# Side-chain replacements in a minibinder against the histone H1 H15 domain

The target is the H15 domain of early embryonic histone H1 from Strongylocentrotus purpuratus.

Target sequence: AHPPAAEMVATAITELKDRNGSSLQAIKKYIATNFDVQMDRQLLFIKRALKSGVEKGKLVQTKGKGASGSFKVNV

Starting binder sequence: SRLEEFLRFLEREGAEPAALAAYARRTRLRSGRAASALARDPGFREEFLRSAREDGVEEAMGVLDEMDRLQ

Predicted structure:
């Protein structure tokens, strides 16, 4: 079992502590390492959570477009 | 709402391939890829239904849109 994708994404970004934001690949790797997920199935949910988080103002996309690039949690 | 009806349909019907494909075409899941995944991949189906319950129906449906985006 694992938390919802939005929660896993927020945790990953917070724990990675990348100054310029965390890339999708870094977030993906953190989640695959730290949560009990099958990444092949979970990746779409992660990408959706990133996009939705930016749209809702909970995340800031610091690089790239869409689900690509780097992301920070918006304080 | 229509999204809630879709989710109840999935739970009731057990995500049968033909029913999912028909529903996906009618609700603008254009490629049918999302409907096929729900029907043929129990793990994906379980993740989708879980997302709908925990994240909300709109968030879960957004995953299906993302799957179909790459035209």
């Amino acid at each position: 079992a694992h938390p919802p994708a939005a929660e896993m994404v927020a945790t990953a970004i917070t724990e990675l502590k990348d100054r310029n934001g965390s890339s999708l690949q870094a977030i993906k790797k953190y989640i695959a390492t730290n949560f009990d997920v099958q990444m092949d199935r979970q990746l779409l949910f992660i990408k959706r959570a990133l996009k939705s988080g930016v749209e809702k103002g909970k995340l800031v996309q610091t690089k790239g477009k869409g689900a690509s690039g780097s992301f920070k949690v918006n304080v | 709402s229509r999204l809630e009806e879709f989710l109840r349909f999935l739970e009731r019907e057990g995500a049968e391939p033909a029913a999912l494909a028909a529903y996906a075409r009618r609700t603008r899941l254009r490629s049918g890829r999302a409907a096929s995944a729900l029907a043929r991949d129990p793990g994906f189906r379980e993740e989708f239904l879980r997302s709908a319950r925990e994240d909300g129906v709109e968030e879960a449906m957004g995953v299906l849109d993302e799957m179909d985006r790459l035209q």

All structures and effects on binding described here come from computation rather than experiment.

## Round 1. Glu47Asp

For the Glu47Asp variant, predicted affinity declines sharply. Glu47, in binder helix 4, hydrogen-bonds to target His2 and rests against target Phe45, whereas the variant cannot be placed reliably. Aspartate keeps the charge but is one methylene shorter, which suggests that reach matters here. Glu47 stays.

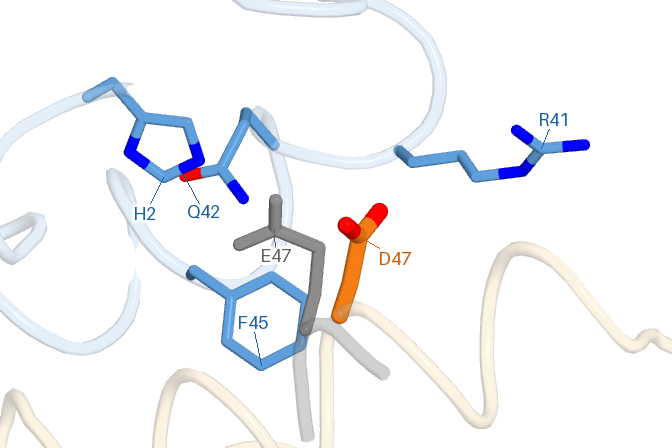
Glu47Asp, with the old side chain in gray, the new one in orange, and target His2, Arg41, Gln42 and Phe45 in blue. Here and below, any dashes link polar atoms that lie close in one sampled model; the text goes by what most predictions agree on, which may be fewer bonds.

## Round 2. Glu59Asp, Gly62Tyr and Val63Ile

Glu59Asp, Gly62Tyr and Val63Ile are evaluated together, and the result is a looser predicted binder than the incumbent. In binder helix 5, Glu59 forms a salt bridge with target Arg48 and a hydrogen bond with target Ser52. Binder Gly62 grazes that arginine, and Val63 lies against target Leu44, Phe45 and Arg48. The variant has no dependable pose to identify a culprit, and all three replacements are dropped.

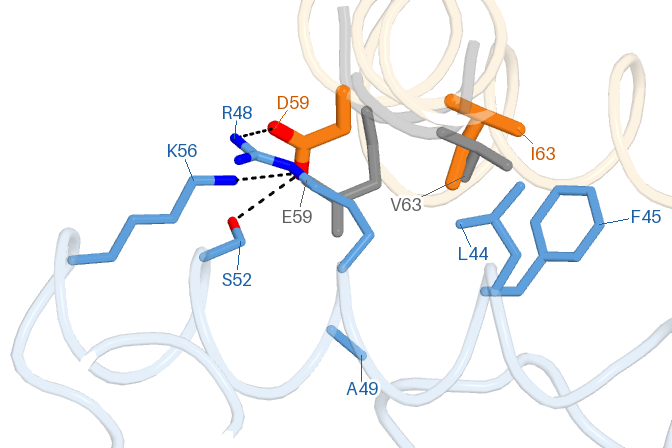
Glu59Asp and Val63Ile with target Leu44, Phe45, Arg48 and Ser52.

## Round 3. Gly62Tyr

Where Gly62Tyr is made alone, modelled affinity climbs. The tyrosine lies against target Arg48, which glycine scarcely reaches, and this added surface plausibly outweighs a lost hydrogen bond from binder Arg50 to the target His2 backbone. Tyrosine alone therefore does not explain the previous loss. The variant becomes the incumbent.

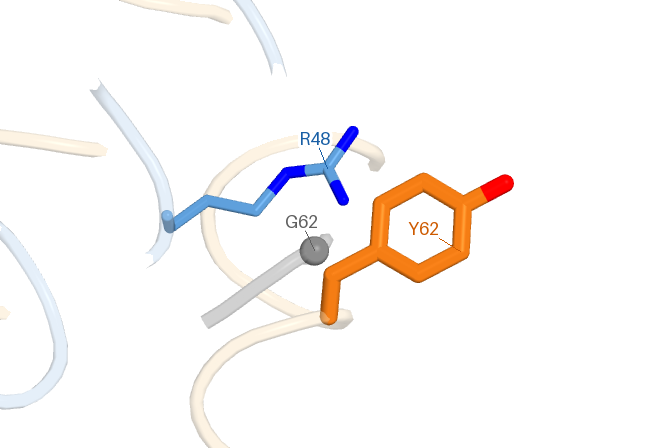
Gly62Tyr beside target Arg48.

## Round 4. Arg50Ser

The binder with Arg50Ser is predicted to underperform the incumbent. Arg50, in binder helix 4, leans on target His2 and hydrogen-bonds to it, while serine, probably too short, makes no lasting contact. Binder Glu59 also loses its hydrogen bond to target Ser52 and nears the like-charged target Glu55. Arg50 is retained.

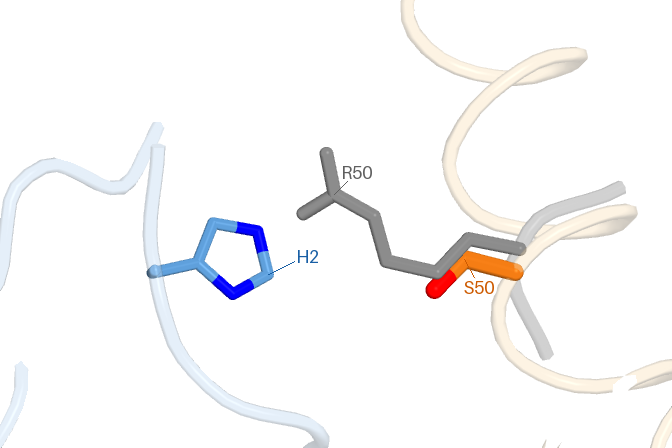
Arg50Ser beside target His2.

## Round 5. Ser51Met, Asp55Glu, Glu59Met and Tyr62Gly

For the variant with Ser51Met, Asp55Glu, Glu59Met and Tyr62Gly, computed affinity improves slightly. Binder Met51 keeps serine's contact with target Phe45. Unlike the shorter aspartate, binder Glu55 reaches target Pro4 and Ala5 and hydrogen-bonds to the backbone of Ala5 and Ala6, at a helix start where free amide groups suit a carboxylate.

Binder Met59 trades glutamate's salt bridge and hydrogen bond for packing against target Arg48, Ala49 and Ser52. The binder backbone at 58 and 59 now hydrogen-bonds to that arginine, although the Tyr62 packing is gone. Binder Glu66 gains a salt bridge with target Lys51, which also lies near the like-charged binder Arg69. All four replacements carry forward, with none individually credited.

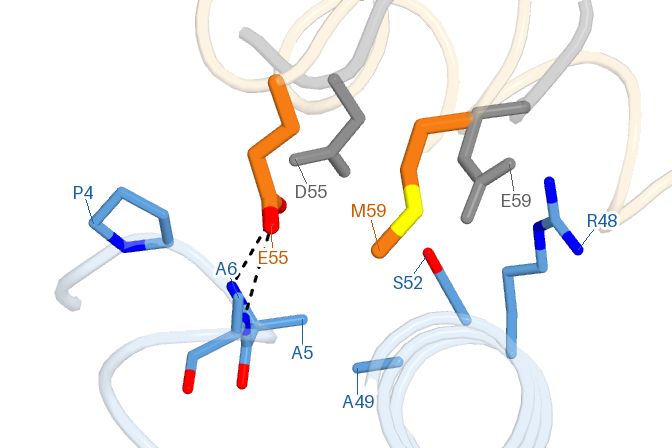
Glu59Met and Asp55Glu with target Pro4, Ala5, Ala6, Arg48, Ala49 and Ser52.

## Round 6. Glu47Phe, Arg50Leu, Glu58Asp and Gly62Gln

Evaluating Glu47Phe, Arg50Leu, Glu58Asp and Gly62Gln yields a far looser predicted binder than the incumbent. No trustworthy pose emerges. The nonpolar side chains at 47 and 50 cannot keep the hydrogen bonds to target His2, a likely cost, though the two changes near target Arg48 may contribute. The set is discarded.

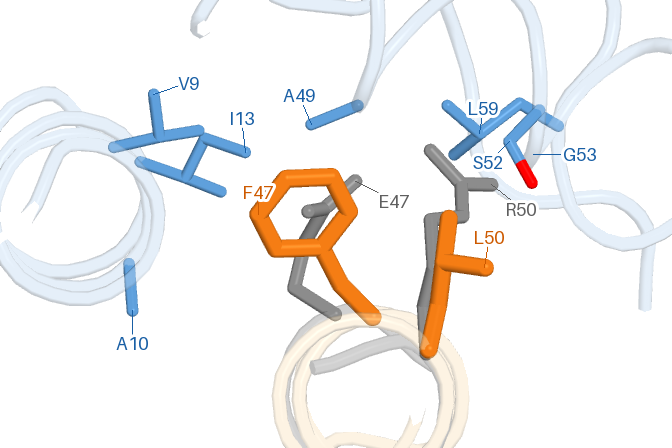
Glu47Phe and Arg50Leu, with the old binder overlaid on the new pose, near target Val9, Ile13, Ala49 and Leu59.

## Round 7. Val63Glu

Where Val63Glu is made, expected affinity falls steeply. Binder Val63 nestles among target Leu44, Phe45 and Arg48, and with glutamate the placement becomes uncertain. Despite the nearby arginine, this largely nonpolar patch probably penalizes a buried charge. Valine stays.

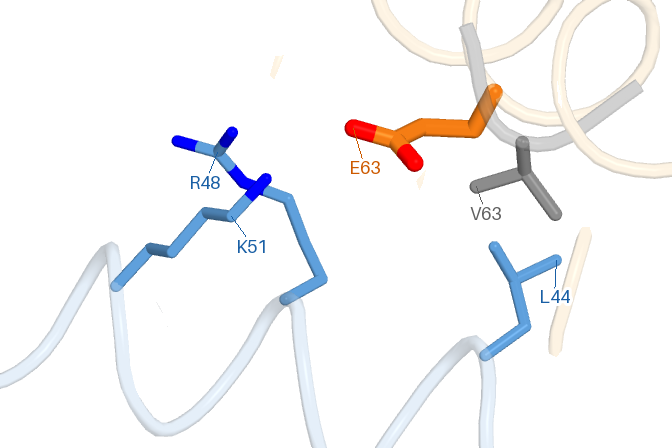
Val63Glu, with the old binder overlaid on the new pose, near target Leu44, Arg48 and Lys51.

## Round 8. Ala34Gly, Glu66Gln and Asp68Asn

The binder with Ala34Gly, Glu66Gln and Asp68Asn roughly matches the incumbent in predicted affinity. In binder helix 5, Gln66 exchanges the salt bridge to target Lys51 for hydrogen bonds to the backbone of target Leu44 and Arg48, plus packing against that arginine. Binder positions 34 (helix 3) and 68 (helix 5) make no stable target contact before or after. The incumbent stands.

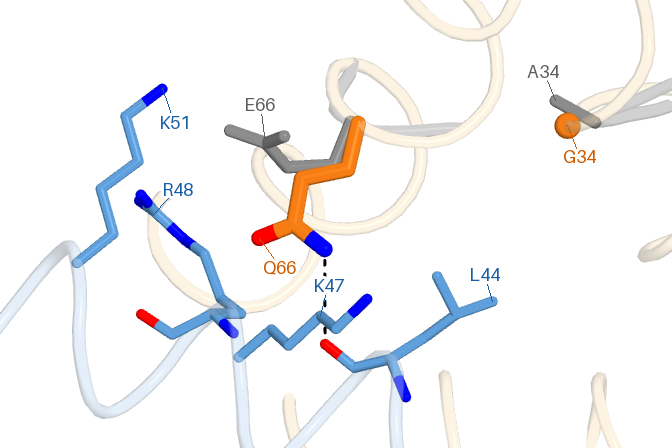
Glu66Gln and Ala34Gly, shown with target Leu44, Lys47, Arg48 and Lys51.

## Round 9. Gly43Glu, Phe44Gln, Glu58Ala and Glu66His

For the variant with Gly43Glu, Phe44Gln, Glu58Ala and Glu66His, modelled affinity declines greatly. Its pose is unresolved. Removing the binder Phe44 ring from target Phe45, and the Glu66 charge from target Lys51, could both hurt. Binder Gly43 only brushes target Arg41, and Glu58 engages target Arg48 through its own backbone, but neither change can be ruled out. None is kept.

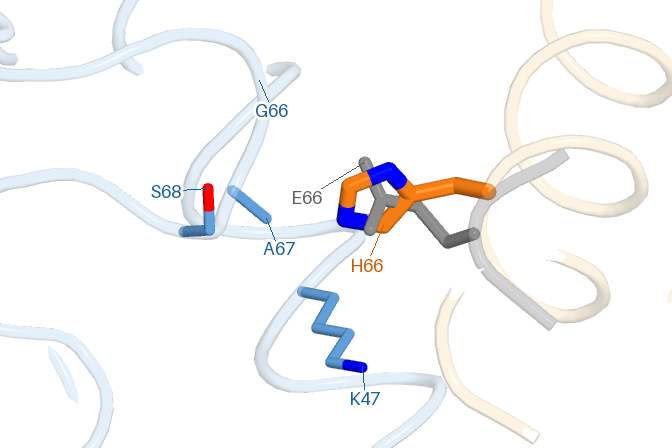
Glu66His, with the old binder overlaid on the new pose, near target Lys47, Gly66, Ala67 and Ser68.

## Round 10. Glu66Trp

Glu66Trp is evaluated alone, and the resulting design is expected to bind far more loosely than the incumbent. Tryptophan cannot form the salt bridge to target Lys51, and no reliable pose results. Because neutral glutamine is tolerated in round 8, bulk seems a likelier cause than lost charge. The replacement is rejected.

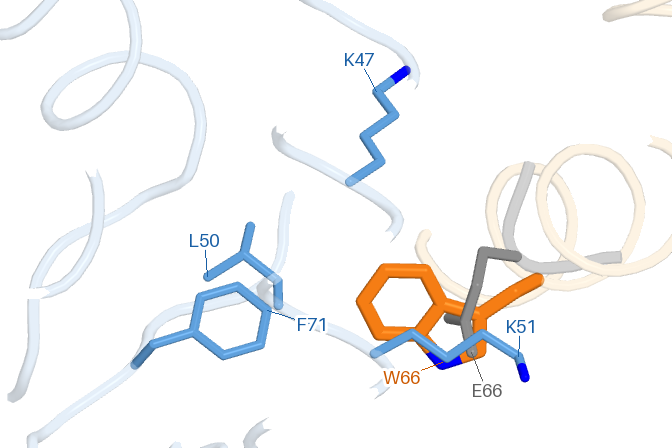
Glu66Trp, with the old binder overlaid on the new pose, near target Lys47, Leu50, Lys51 and Phe71.

## Round 11. Gly43Gln, Met59Phe and Arg69Phe

Where Gly43Gln, Met59Phe and Arg69Phe are made, computed affinity drops sharply. The complex is poorly defined, despite the removal of a like charge near target Lys51. A rigid ring may fit against target Arg48, Ala49 and Ser52 less well than flexible methionine, but the three effects cannot be separated. The incumbent remains.

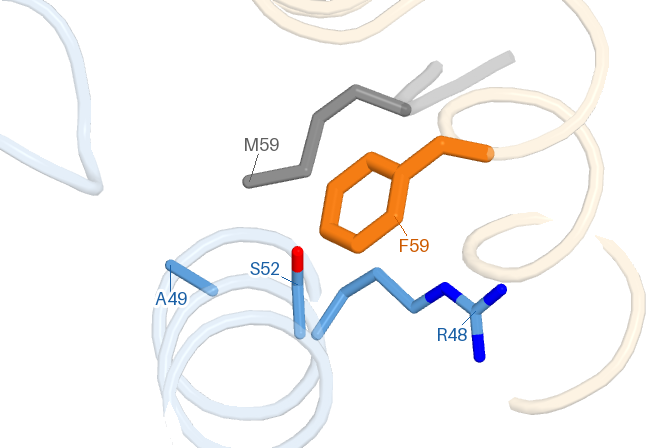
Met59Phe with target Arg48, Ala49 and Ser52.

## Round 12. Phe44Tyr, Glu54Leu and Gly62Gln

The binder with Phe44Tyr, Glu54Leu and Gly62Gln underperforms the incumbent by a wide predicted margin. Yet each replacement adds contacts. Tyr44 stays on target Phe45, meets target Arg41 and hydrogen-bonds to the target Asp40 backbone. Binder Leu54 settles against target Pro4, and binder Gln62 hydrogen-bonds to target Arg48.

Meanwhile, binder Glu55 gains a salt bridge to target Lys56 but loses its hold on target Pro4 and the Ala5 backbone. This shift may matter, although the contacts do not explain so large a loss. The set is dropped.

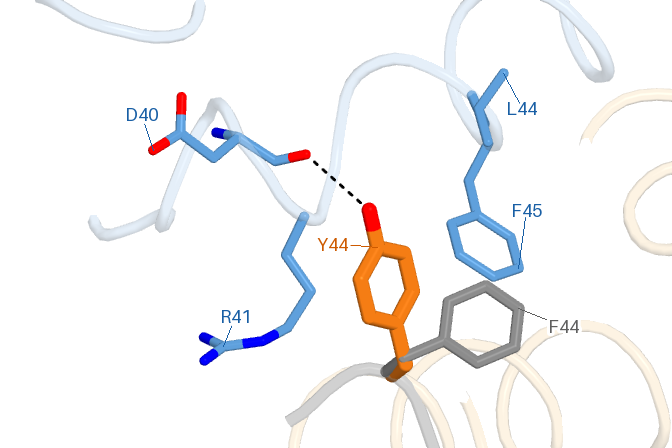
Phe44Tyr with target Asp40, Arg41, Leu44 and Phe45.

## Round 13. Met59Asp

For the Met59Asp variant, predicted affinity holds about steady. Methionine's packing gives way to salt bridges with target Arg48 and Lys56 and a hydrogen bond to target Ser52, so charge pairing apparently can substitute here. Binder Glu55 loses the same contacts as in round 12, arguing against that loss as the sole cause of the earlier decline. Met59 stays.

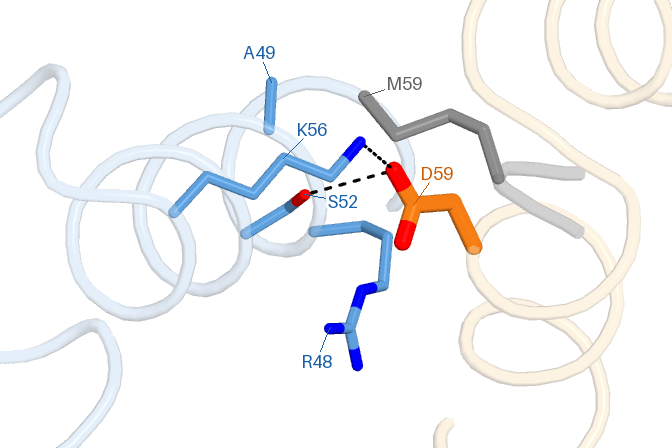
Met59Asp with target Arg48, Ala49, Ser52 and Lys56.

## Round 14. Pro17Met, Ala19Arg and Glu66Gln

Evaluating Pro17Met, Ala19Arg and Glu66Gln yields a tighter predicted binder than the incumbent. Gln66 gives up the salt bridge to target Lys51, hydrogen-bonds to the target Leu44 backbone and lies against Leu44 and Arg48. Binder Met51 also reaches that arginine. Positions 17 and 19, in binder helix 2, have no persistent target contact in either form. Gln66 is the visible interface change, but its round 8 combination brings no gain, so it cannot take sole credit. All three carry forward.

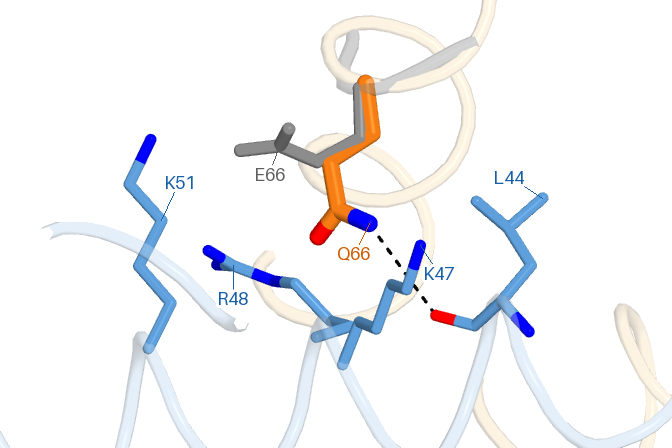
Glu66Gln with target Leu44, Lys47, Arg48 and Lys51.

## Round 15. Glu47Ser, Glu55Gln, Val63Ile and Gln66Glu

Where Glu47Ser, Glu55Gln, Val63Ile and Gln66Glu are made, modelled affinity falls heavily. Binder Ser47 hydrogen-bonds to target Gln42 instead of His2, and binder Gln55 bonds to the backbone of target Ala6 but not Ala5. Binder Glu66 lacks glutamine's bond to the target Leu44 backbone, while Ile63 keeps valine's partners. Weakened polar anchoring is a plausible cause, consistent with the shortening at 47 in round 1. None is adopted.

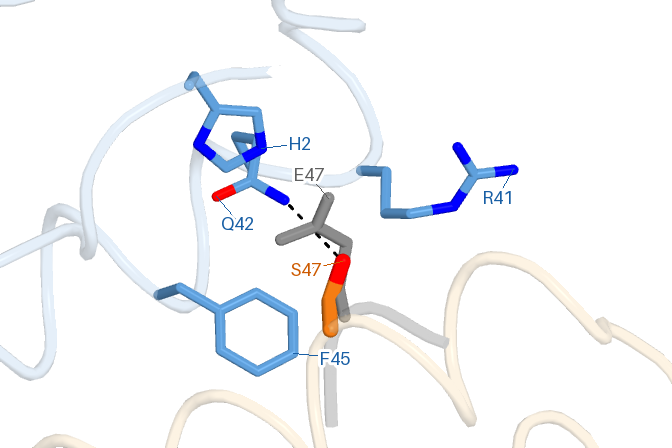
Glu47Ser with target His2, Arg41, Gln42 and Phe45.

## Round 16. Gly43Met, Arg50Thr, Glu58Lys and Gly62Gln

The binder with Gly43Met, Arg50Thr, Glu58Lys and Gly62Gln is computed to fall far short of the incumbent. Without a credible pose, explanations are tentative: Thr50 may not reach target His2, Lys58 puts positive charge near target Arg48, and both glycine sites gain bulk. The incumbent is unchanged.

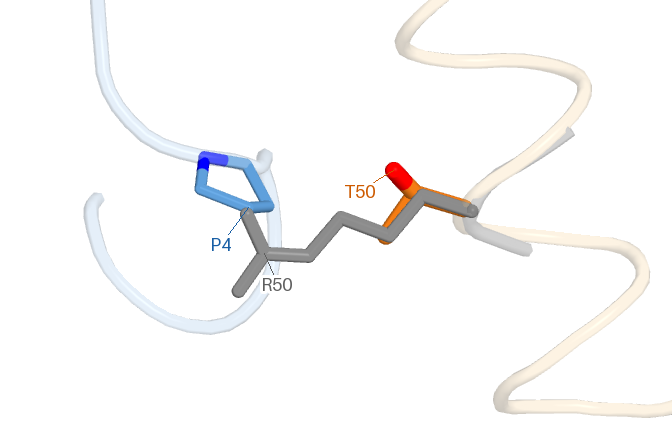
Arg50Thr, with the old binder overlaid on the new pose, near target Pro4.

## Round 17. Asp68Asn

For the Asp68Asn variant, expected affinity improves slightly. Neither residue at this helix 5 position steadily touches the target, and binder Glu47 loses its packing against target His2 while keeping the hydrogen bond. The contacts do not account for the small gain. The replacement is kept.

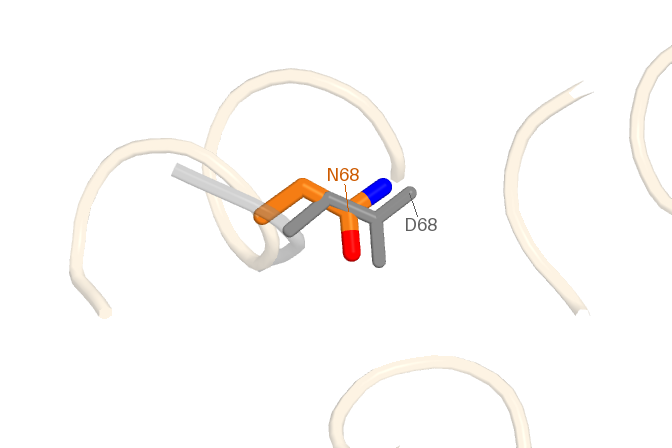
Asp68Asn, with no target residue close enough to be drawn.

## The final design and what the target favors

The best design carries Pro17Met, Ala19Arg, Ser51Met, Asp55Glu, Glu59Met, Glu66Gln and Asp68Asn. It has a confidently modelled interface and is predicted to bind far better than the starting binder.

Final sequence: SRLEEFLRFLEREGAEMARLAAYARRTRLRSGRAASALARDPGFREEFLRMAREEGVEMAMGVLDQMNRLQ

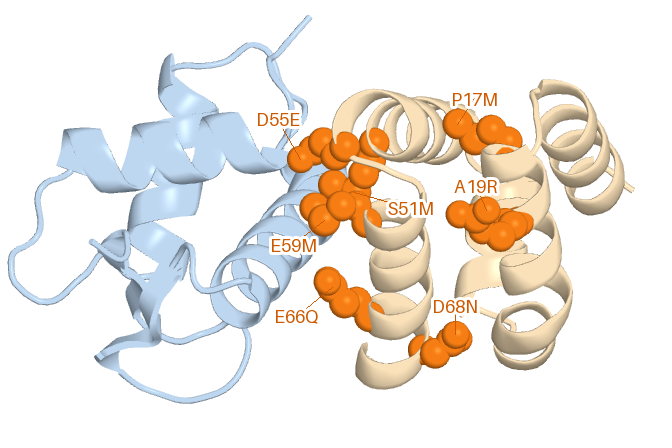
The final complex, with the target in pale blue, the binder in pale orange, and side chains that differ from the start as orange spheres.

The predictions favor a nonpolar face over target Leu44, Phe45 and the stem of Arg48, supplied by binder Phe44, Phe48, Met51, Val63 and Met67. Around it they favor long polar side chains: Glu47 and Arg50 for target His2, Glu55 for the backbone of target Ala5 and Ala6, and Gln66 for the backbone of target Leu44 and Arg48. Binder position 59 accepts methionine or aspartate. Position 62 ends as glycine, though tyrosine helps in the starting background.

The predictions disfavor shortening binder residues 47 or 50, placing glutamate at 63 and placing tryptophan at 66. Replacing Phe44, or introducing Phe59 or Gln62, is also suspect, though each is tested only in combination. Extra contacts alone do not ensure better predicted binding, so the nonpolar face and its polar anchors are best preserved together.